# An antibody against an ArsR-type protein, mutation by mutation

The starting design is an antibody Fv that rests both chains against a bacterial HTH arsR-type domain-containing protein.

Target: MNRVVTNIDDVATILKLLGDKTRLTMMALLDNKNCCVCELVEFFQMSQPAISQHLRKLKDAGLLNETKKAQWVFYSVNKEHEMYSLIQDILAHVPDQQEKLKELEEKGTRILCE

Starting design: VH: QVQLTESGPGLVAPSQSLSITCTVSGFSDEEHIDHWVRQPPGKGLEWLVVIGSEGETSYNSALKSRLSISKDNSKSQVFLKMNSLQTDDTAMYYCARDSTMEYWGQGTTLTVSS VL: DIELTQSPATLSVTPGDSVSLSCRASQSVGAFLHWYQQKSHESPRLLIKYAPILLSGIPSRFSGSGSGTDFTLSINSVETEDFGMYFCQQGFGEPYTFGGGTKLEIK

Backbone model:
């Protein structure tokens, strides 16, 4: 695995952010797929304000890309982040989220990201 | 299939407390967001409270001091408690499930009368 | 709290007419605006979520549009089973709130 050499403060920040169960699961999901807030709300079964608070913390740390399409805002992991390899190392220990995401698609909320 | 059933006291005297149970069946997943909503006779819908999948709660601003919500995932039950009942708390009380309240119980009537 | 103002309060129509119901929010709710139908002595029924997304099993004559503060529920060619109350609800900000409702009734 490739490692980016960085300072202790930056690594501690990433670990603190991903030490939250919801944010860790969000990163695992968003590393594979673009999702809008409405899909995350249904995936996590949480209120929109609660989900948005988690997204803001990740976005403010530069870990997410935000893309607008019509009235929809989509999020994905920022793979250009200088510590993305550290994030991948962490996410390698997180269970695959694909089965749960597939159940969500059956509810018809999935919006095509193009 | 999916069913939500509210169970409550029916008739309660002013100043007493309300306890209502929502029993849910037909879901295979343990992590859900659940709501309580009421409707006074001949009037509109009033959202009361939510409990999310992480246990996070949010309350109707005007009723916050009198409301509490809890759940028992092992019994698939959601509980509403409201203190200091007054006659204007007379309403139909519904539980609802999912982020967009896709699933509703049939409701239970509370009458607050001396 | 975010107020939702529904208009008109009552719509009197003949089956076959097309109608539009308005919901206006006191501040932006993005796309987090949902529509429910409630018939007499029944629980509310979710019709449309996140402004335009029609739930499975809801007739295609129903549609939703809007974002931000101005939202519309449209019913193309009203059928007799459509008469009842219609509520909008915002899921953007806590506390969640409902509009006051629009009654759709037979002329």
């Amino acid at each position: 695995m490739n490692r980016v050499v960085t300072n202790i403060d930056d690594v501690a920040t990433i670990l603190k952010l991903l030490g939250d169960k919801t944010r860790l699961t969000m990163m695992a999901l968003l590393d594979n797929k673009n999702c809008c807030v409405c899909e995350l709300v249904e995936f996590f079964q949480m209120s929109q304000p609660a989900i948005s608070q988690h997204l803001r913390k990740l976005k403010d740390a530069g870990l997410l890309n935000e893309t607008k399409k019509a009235q929809w805002v989509f999020y994905s992991v920022n793979k250009e982040h200088e510590m993305y390899s550290l994030i991948q190392d962490i996410l390698a220990h997180v269970p695959d989220q694909q089965e749960k995401l597939k159940e969500l698609e059956e509810k018809g909320t999935r919006i095509l990201c193009e | 299939q999916v069913q939500l059933t509210e169970s409550g006291p029916g008739l309660v005297a002013p100043s007493q407390s309300l306890s209502i149970t929502c029993t849910v069946s037909g879901f295979s997943d343990e992590e859900h967001i659940d709501h309580w909503v009421r409707q006074p006779p001949g009037k509109g819908l009033e959202w009361l409270v939510v409990i999310g999948s992480e246990g996070e709660t949010s309350y109707n601003s005007a009723l916050k001091s009198r409301l509490s919500i809890s759940k028992d995932n092992s019994k698939s039950q959601v509980f509403l408690k409201m203190n200091s009942l007054q006659t204007d708390d007379t309403a139909m009380y519904y539980c609802a499930r999912d982020s967009t309240m896709e699933y509703w119980g049939q409701g239970t009537t509370l009458t607050v009368s001396s | 709290d975010i107020e939702l103002t529904q208009s008109p309060a009552t719509l009197s129509v003949t089956p076959g007419d097309s109608v539009s119901l308005s919901c206006r929010a006191s501040q932006s709710v993005g796309a987090f605006l949902h529509w429910y139908q409630q018939k007499s002595h029944e629980s509310p029924r979710l019709l449309i979520k996140y402004a335009p997304i029609l739930l499975s099993g809801i007739p295609s004559r129903f549609s939703g549009s809007g974002s931000g503060t101005d939202f519309t529920l449209s019913i193309n060619s009203v059928e007799t089973e459509d008469f009842g109350m219609y509520f909008c609800q915002q899921g953007f900000g806590e506390p969640y709130t409902f509009g006051g409702g629009t009654k759709l009734e037979i002329k």

Numbering runs sequentially along each chain. Binder residues are labelled heavy or light, and unlabelled residues are the target's.

The heavy chain gathers around the target's Gln45–Ser47 loop, while the light chain covers Val37, Cys38, Glu42, Gln48 and Trp72. Each variant is built on the best design so far, the parent sequence. All structures and outcomes are computed, not measured.

## The Gln45 loop

We begin with heavy Ile33Met + heavy Ser53Ile + heavy Asp98Thr. The isoleucine lies along the loop, the serine hydrogen-bonds to the Phe44 and Gln45 backbone, and the aspartate bonds to Gln45. Bearing these mutations, the antibody is predicted to bind far less strongly. The methionine keeps its place, but those hydrogen bonds disappear, a plausible cause.

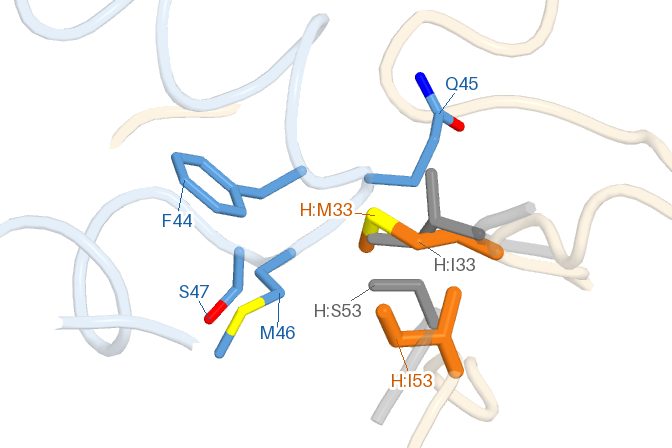
Heavy Ile33Met and Ser53Ile beside Phe44–Ser47, with old side chains gray, new ones orange and target residues blue. Only one of the repeated predictions is pictured each time, with dashes for its possible hydrogen bonds; the text follows the consensus of the predictions, so the two can differ.

In heavy His32Tyr + heavy Ile33Met + light Ala31Val, the original residues graze Gln45, line the loop and touch Trp72, respectively. Following these changes, the modelled complex is more stable, and this becomes the parent sequence. Heavy Met33 adds a backbone hydrogen bond to Gln45 and light Val31 reaches Gln71. Either could help.

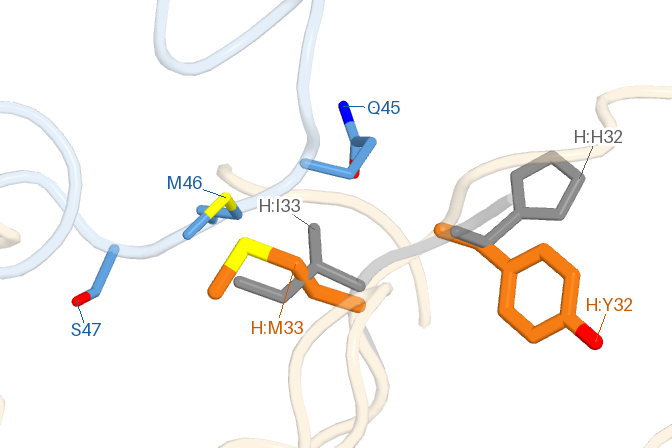
Heavy Ile33Met and His32Tyr beside Gln45, Met46 and Ser47.

Heavy Glu31Thr + heavy Ser99Glu + light Phe32Leu alters heavy-chain neighbours of Gln45 and a ring spanning Val37, Cys38 and Gln48. The mutations make predicted binding much worse. Leucine retains only Gln48, and heavy Met33 and heavy Ser53 lose hydrogen bonds, so both chains probably suffer.

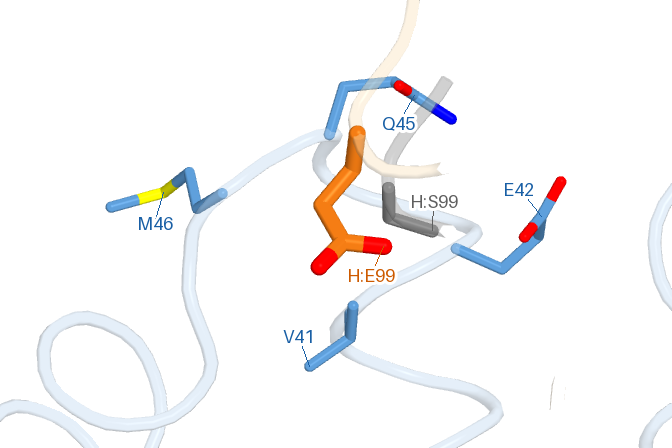
Heavy Ser99Glu beside Val41, Glu42 and Gln45.

## The Glu103 helix and the central patch

Heavy Asp29His + heavy Thr100Ser + heavy Glu102Gln replaces two acids without steady contacts and a threonine that skims Glu42. The variant is computed to enhance affinity and becomes the parent sequence. The histidine and heavy Tyr32 hydrogen-bond to Glu103, the serine bonds to Glu42, and heavy Glu31 pairs with Lys100. Shedding negative charge may ease the approach to Glu103.

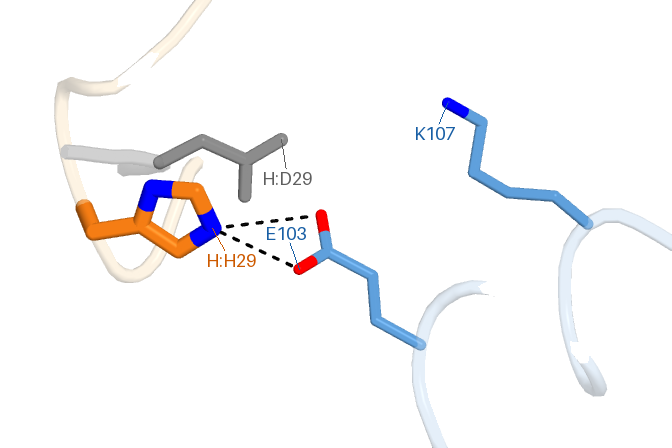
Heavy Asp29His beside Glu103 and Lys107.

Next is heavy Gly52Tyr + heavy Ser53Ile + heavy Glu54Asp + light Phe92Gln. The serine holds the loop backbone, its neighbours brush Gln45 and Lys21, and the phenylalanine meets Gln48. Predicted affinity roughly equals that of the parent sequence, which stays. The serine's bonds vanish, perhaps offset by tyrosine lying against Met46 and Ser47 and glutamine bonding to Gln48.

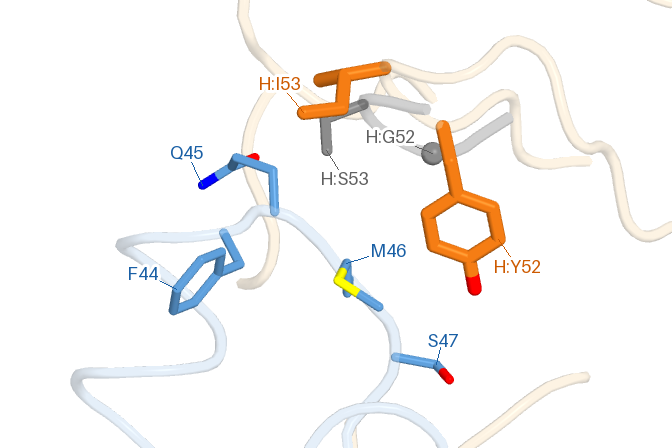
Heavy Ser53Ile and Gly52Tyr beside Phe44–Ser47.

Heavy Ser53Arg + light Phe32Trp + light Pro52Ser + light Tyr96Phe changes that same serine, the ring over Val37, a proline against Trp72 and a tyrosine grazing Ser47. The prediction flags an affinity loss. Tryptophan preserves the ring's contacts, so likelier causes are the lost Trp72 contact and missing hydrogen bonds to the loop backbone and Glu42.

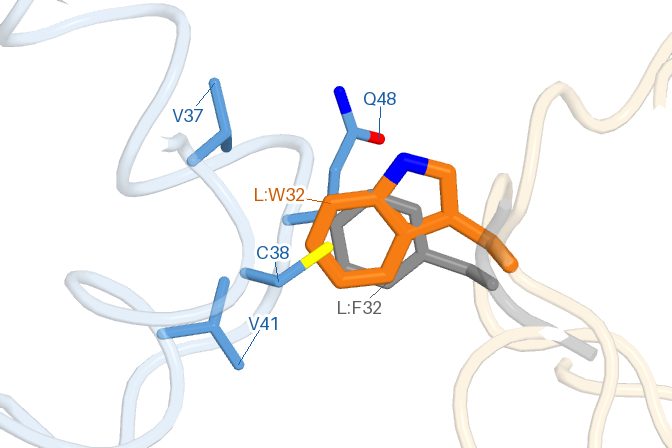
Light Phe32Trp beside Val37, Cys38, Val41 and Gln48.

In heavy Glu31Phe + heavy Tyr32Phe + heavy Glu54Asp + heavy Asp98Ile, the first three positions pair with Lys100, bond to Glu103 and brush Lys21. Heavy Asp98 engages Gln45 and Lys107 but sits near the like-charged Glu42. With these mutations, predicted binding strength is about unchanged, and the parent sequence stays. Nonpolar contact with Lys100, Leu104, Lys107 and Thr109 seems to balance the lost polar bonds.

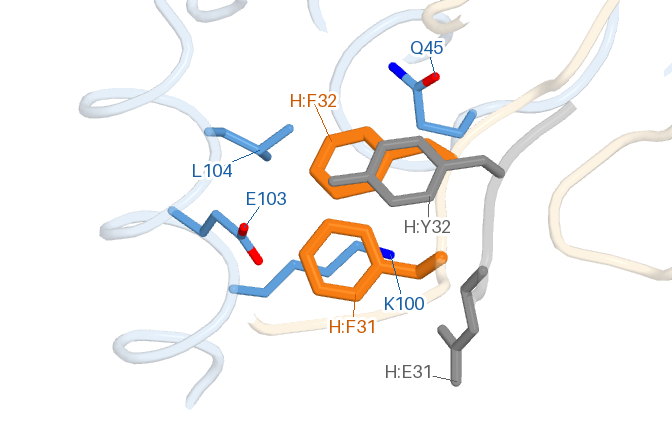
Heavy Glu31Phe and Tyr32Phe beside Gln45, Lys100, Glu103 and Leu104.

## Glu42 and the target's tail

Heavy Ser99Ala + heavy Tyr103Phe + light Ile53Phe + light Gly93Ser replaces a serine bonded to Glu42 and Gln45, an isoleucine against Leu112, and a tyrosine and glycine without lasting contacts. After these changes, the complex is predicted to be more stable, and all four enter the parent sequence. Light Phe53 spreads across Trp72, Ile111, Leu112 and Cys113, while heavy Phe103 meets Lys107 and Thr109. Heavy Val2, heavy Gly26 and heavy Phe27 also close around Lys107. Burying this surface plausibly outweighs the salt bridges lost to Lys107 and Glu42.

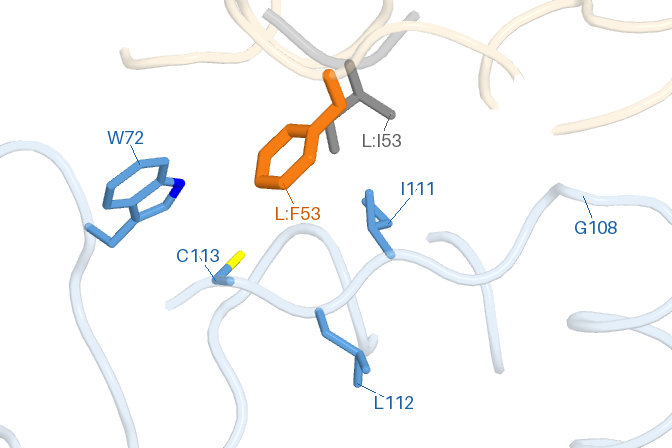
Light Ile53Phe beside Trp72, Ile111, Leu112 and Cys113.

Before heavy Glu54Gly + light Tyr50Arg + light Glu94His, the heavy glutamate pairs with Lys21 and touches Met46, while the light one skims Ser47. The tyrosine bonds to Glu42 and covers Cys38 and Ile111. The mutations make modelled binding far worse. Arginine forms a salt bridge with Glu42 but packs less broadly, glycine loses touch, and heavy Ser53 releases Gln45. The new charge pairing apparently cannot repay those losses.

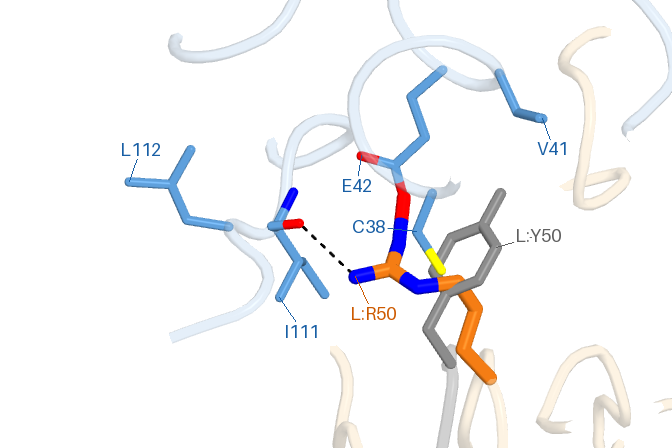
Light Tyr50Arg beside Cys38, Glu42 and Ile111.

Heavy Ser53Thr + heavy Ala99Val + light Tyr96Gly changes the loop-binding serine, an alanine whose backbone bonds to Gln45, and the tyrosine near Ser47. This variant is predicted to lower affinity. Valine adds contact with Val41 and Glu42, but glycine makes no steady contact and threonine loses the serine's bonds, perhaps because its extra methyl crowds the loop.

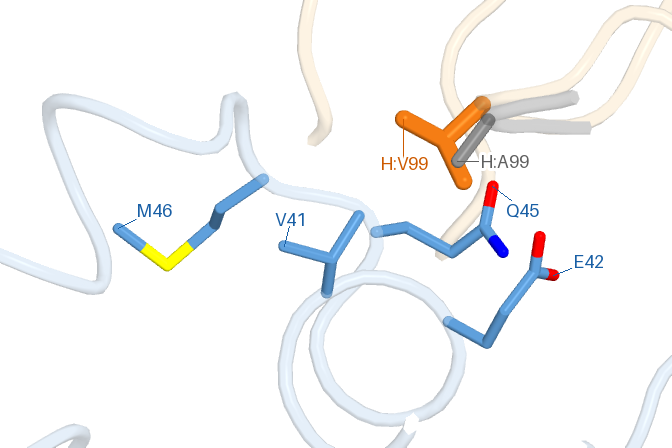
Heavy Ala99Val beside Val41, Glu42 and Gln45.

Heavy Ser28Met + light Tyr50Trp + light Gly91Ser + light Ser93Arg replaces hydrogen-bond partners of Glu103 and Glu42, plus residues grazing Gln48 and Pro49. Its computed affinity trails that of the parent sequence. Tryptophan keeps the packing without the Glu42 bond, methionine disengages, and several partners of Lys107 withdraw. The original hydroxyls at heavy 28 and light 50 may both matter.

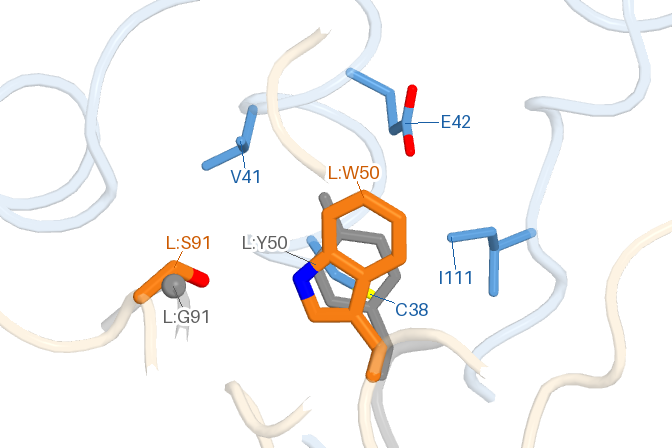
Light Tyr50Trp and Gly91Ser with Cys38, Glu42 and Ile111.

## The heavy chain from Gln45 to Lys107

In heavy Phe27His + heavy Ser53Thr + heavy Phe103Tyr + light Gly91Thr, both phenylalanines start against Lys107, the serine holds the loop and the glycine skims Gln48. The calculation points to a loss of affinity. None of the replacements makes more than glancing contact, suggesting a looser hold on both Lys107 and the loop.

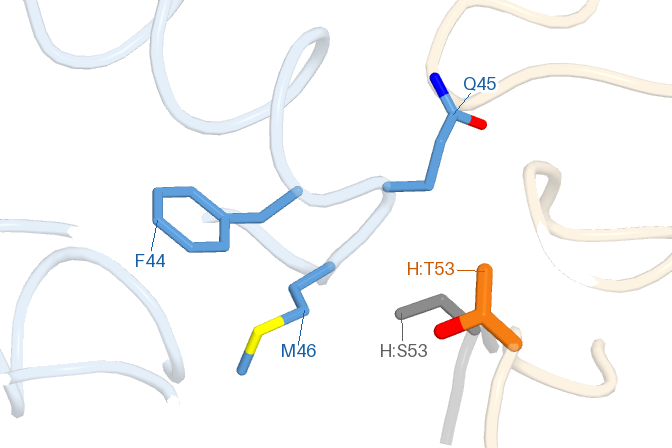
Heavy Ser53Thr beside Phe44, Gln45 and Met46.

Heavy Ser53Ala + heavy Ala99Pro + heavy Gln102Val alters residues hydrogen-bonded to Phe44, Gln45 and Lys107. Carrying these, the antibody is expected to bind less strongly. Alanine keeps only the backbone-to-backbone bond, proline has no amide hydrogen to offer Gln45, and valine trades the Lys107 bond for contact with Thr109. Added packing seems a poor substitute here.

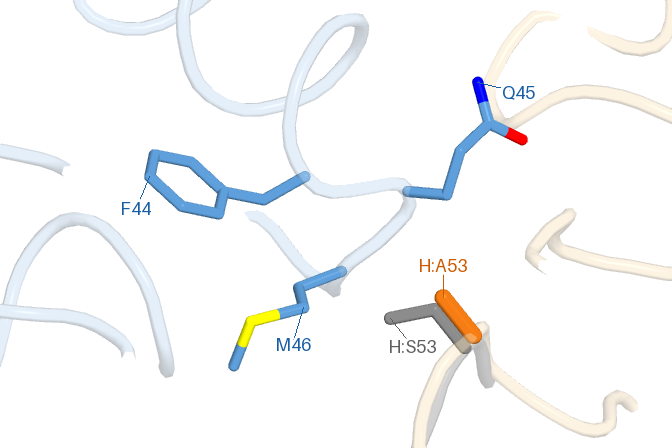
Heavy Ser53Ala beside Phe44, Gln45 and Met46.

Heavy Tyr32Asp + heavy Ser100Asp + heavy Phe103Leu replaces partners of Glu103, Glu42 and Lys107, respectively. Following these mutations, the modelled complex is far less stable. The tyrosine's Glu103 bond goes, heavy Asp100 sits close to Glu42, and the cluster around Lys107 comes apart. Charge repulsion probably compounds the lost packing.

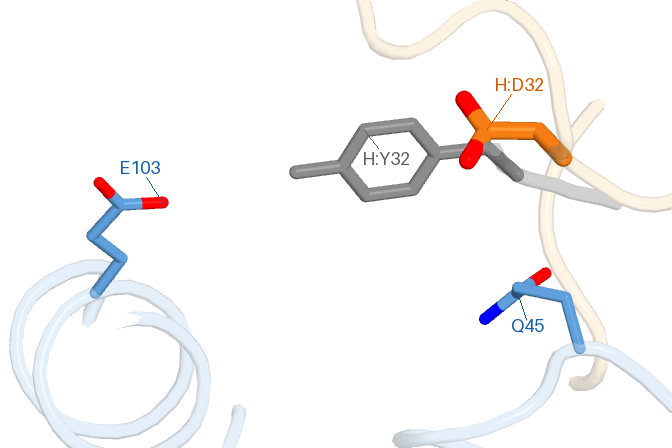
Heavy Tyr32Asp beside Gln45 and Glu103.

Heavy Ala99Pro + heavy Phe103Tyr + light Phe92Ile changes residues that meet Gln45, Lys107 and Gln48, respectively. Together they make predicted binding much worse. The variant cannot be placed reliably on the target, so contacts offer no explanation.

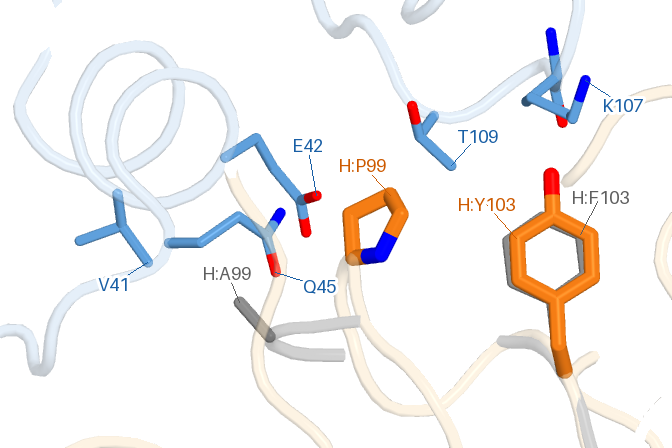
Heavy Ala99Pro and Phe103Tyr, laid onto the parent sequence's pose, beside Glu42, Gln45, Lys107 and Thr109.

## The light chain from Gln48 to Trp72

Heavy Tyr32Ile + light Val31Ile + light Pro52Thr + light Phe92Tyr replaces partners of Glu103, Gln71, Trp72 and Gln48, in that order. The prediction classes it as affinity-lowering. Light Tyr92 holds Gln48 and light Ile31 shifts to Cys38 and Trp72. The cost may come from threonine's fainter Trp72 contact and from heavy-chain bonds lost to Glu103 and Lys100.

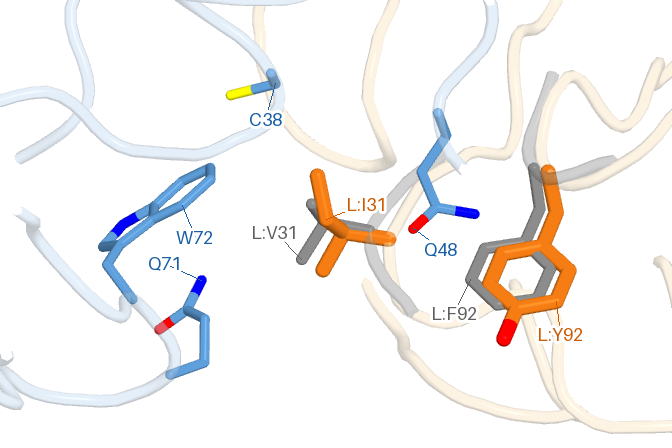
Light Phe92Tyr and Val31Ile beside Cys38, Gln48, Gln71 and Trp72.

Heavy Ser100Gly + light Val31Asp + light Phe32Leu changes a serine bonded to Glu42, the valine at Gln71 and the ring over Val37, Cys38, Val41 and Gln48. Predicted affinity falls far behind that of the parent sequence. Glycine's backbone bonds to Glu42 and aspartate bonds to Gln71, but leucine again reaches only Gln48. Uncovering the hydrophobic patch is a likely cost, as is light Lys49 leaving Thr109.

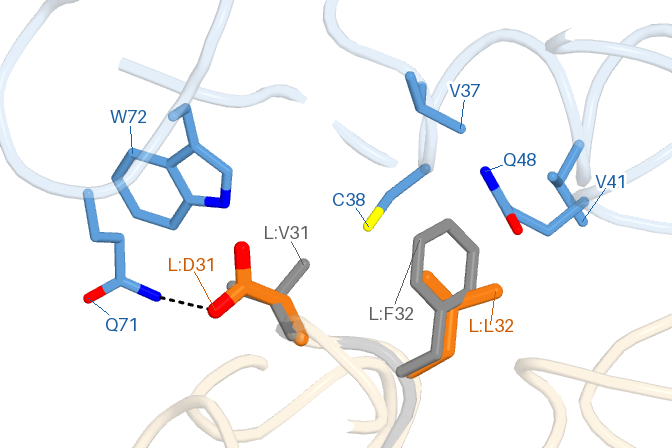
Light Phe32Leu and Val31Asp beside Val37, Cys38, Val41, Gln48, Gln71 and Trp72.

## The whole interface

The best design carries heavy Asp29His + His32Tyr + Ile33Met + Ser99Ala + Thr100Ser + Glu102Gln + Tyr103Phe, with light Ala31Val + Ile53Phe + Gly93Ser. It is predicted to bind far better than the starting design, through a confidently modelled interface.

Final design: VH: QVQLTESGPGLVAPSQSLSITCTVSGFSHEEYMDHWVRQPPGKGLEWLVVIGSEGETSYNSALKSRLSISKDNSKSQVFLKMNSLQTDDTAMYYCARDASMQFWGQGTTLTVSS VL: DIELTQSPATLSVTPGDSVSLSCRASQSVGVFLHWYQQKSHESPRLLIKYAPFLLSGIPSRFSGSGSGTDFTLSINSVETEDFGMYFCQQGFSEPYTFGGGTKLEIK

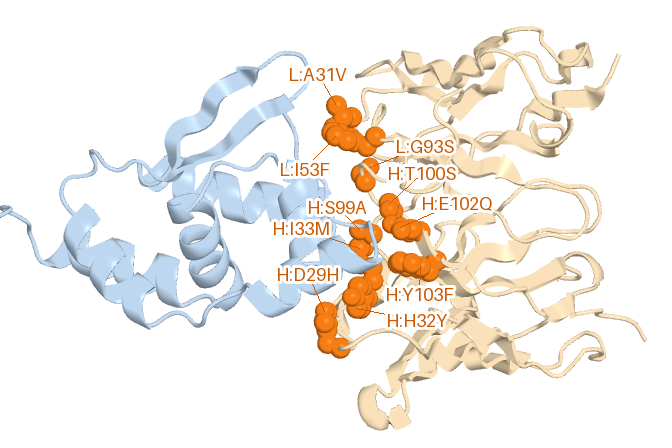
The final complex, with the target pale blue, the binder pale orange and mutated side chains as orange spheres.

Because the mutations come in groups, individual roles remain inferences. On the light chain, the predictions favor aromatic cover: light Phe32 over Val37, Cys38 and Val41, light Phe53 between Trp72 and the tail, and light Tyr50, which combines packing with a bond to Glu42.

On the heavy chain, they favor small residues that hydrogen-bond at close range, with heavy Ser53 on the loop backbone, the backbone of heavy Ala99 at Gln45, and heavy Ser100 at Glu42. Farther out, Glu103 suits donors such as heavy Ser28, heavy His29 and heavy Tyr32, while Lys107 suits the rings of heavy Phe27 and heavy Phe103.

The predictions argue against leucine at light 32, proline at heavy 99, an added acid facing Glu42, and replacing light Tyr50 or heavy Phe103. They also favor leaving heavy Ser53 alone: variants without it at best break even, and then only with new contacts alongside.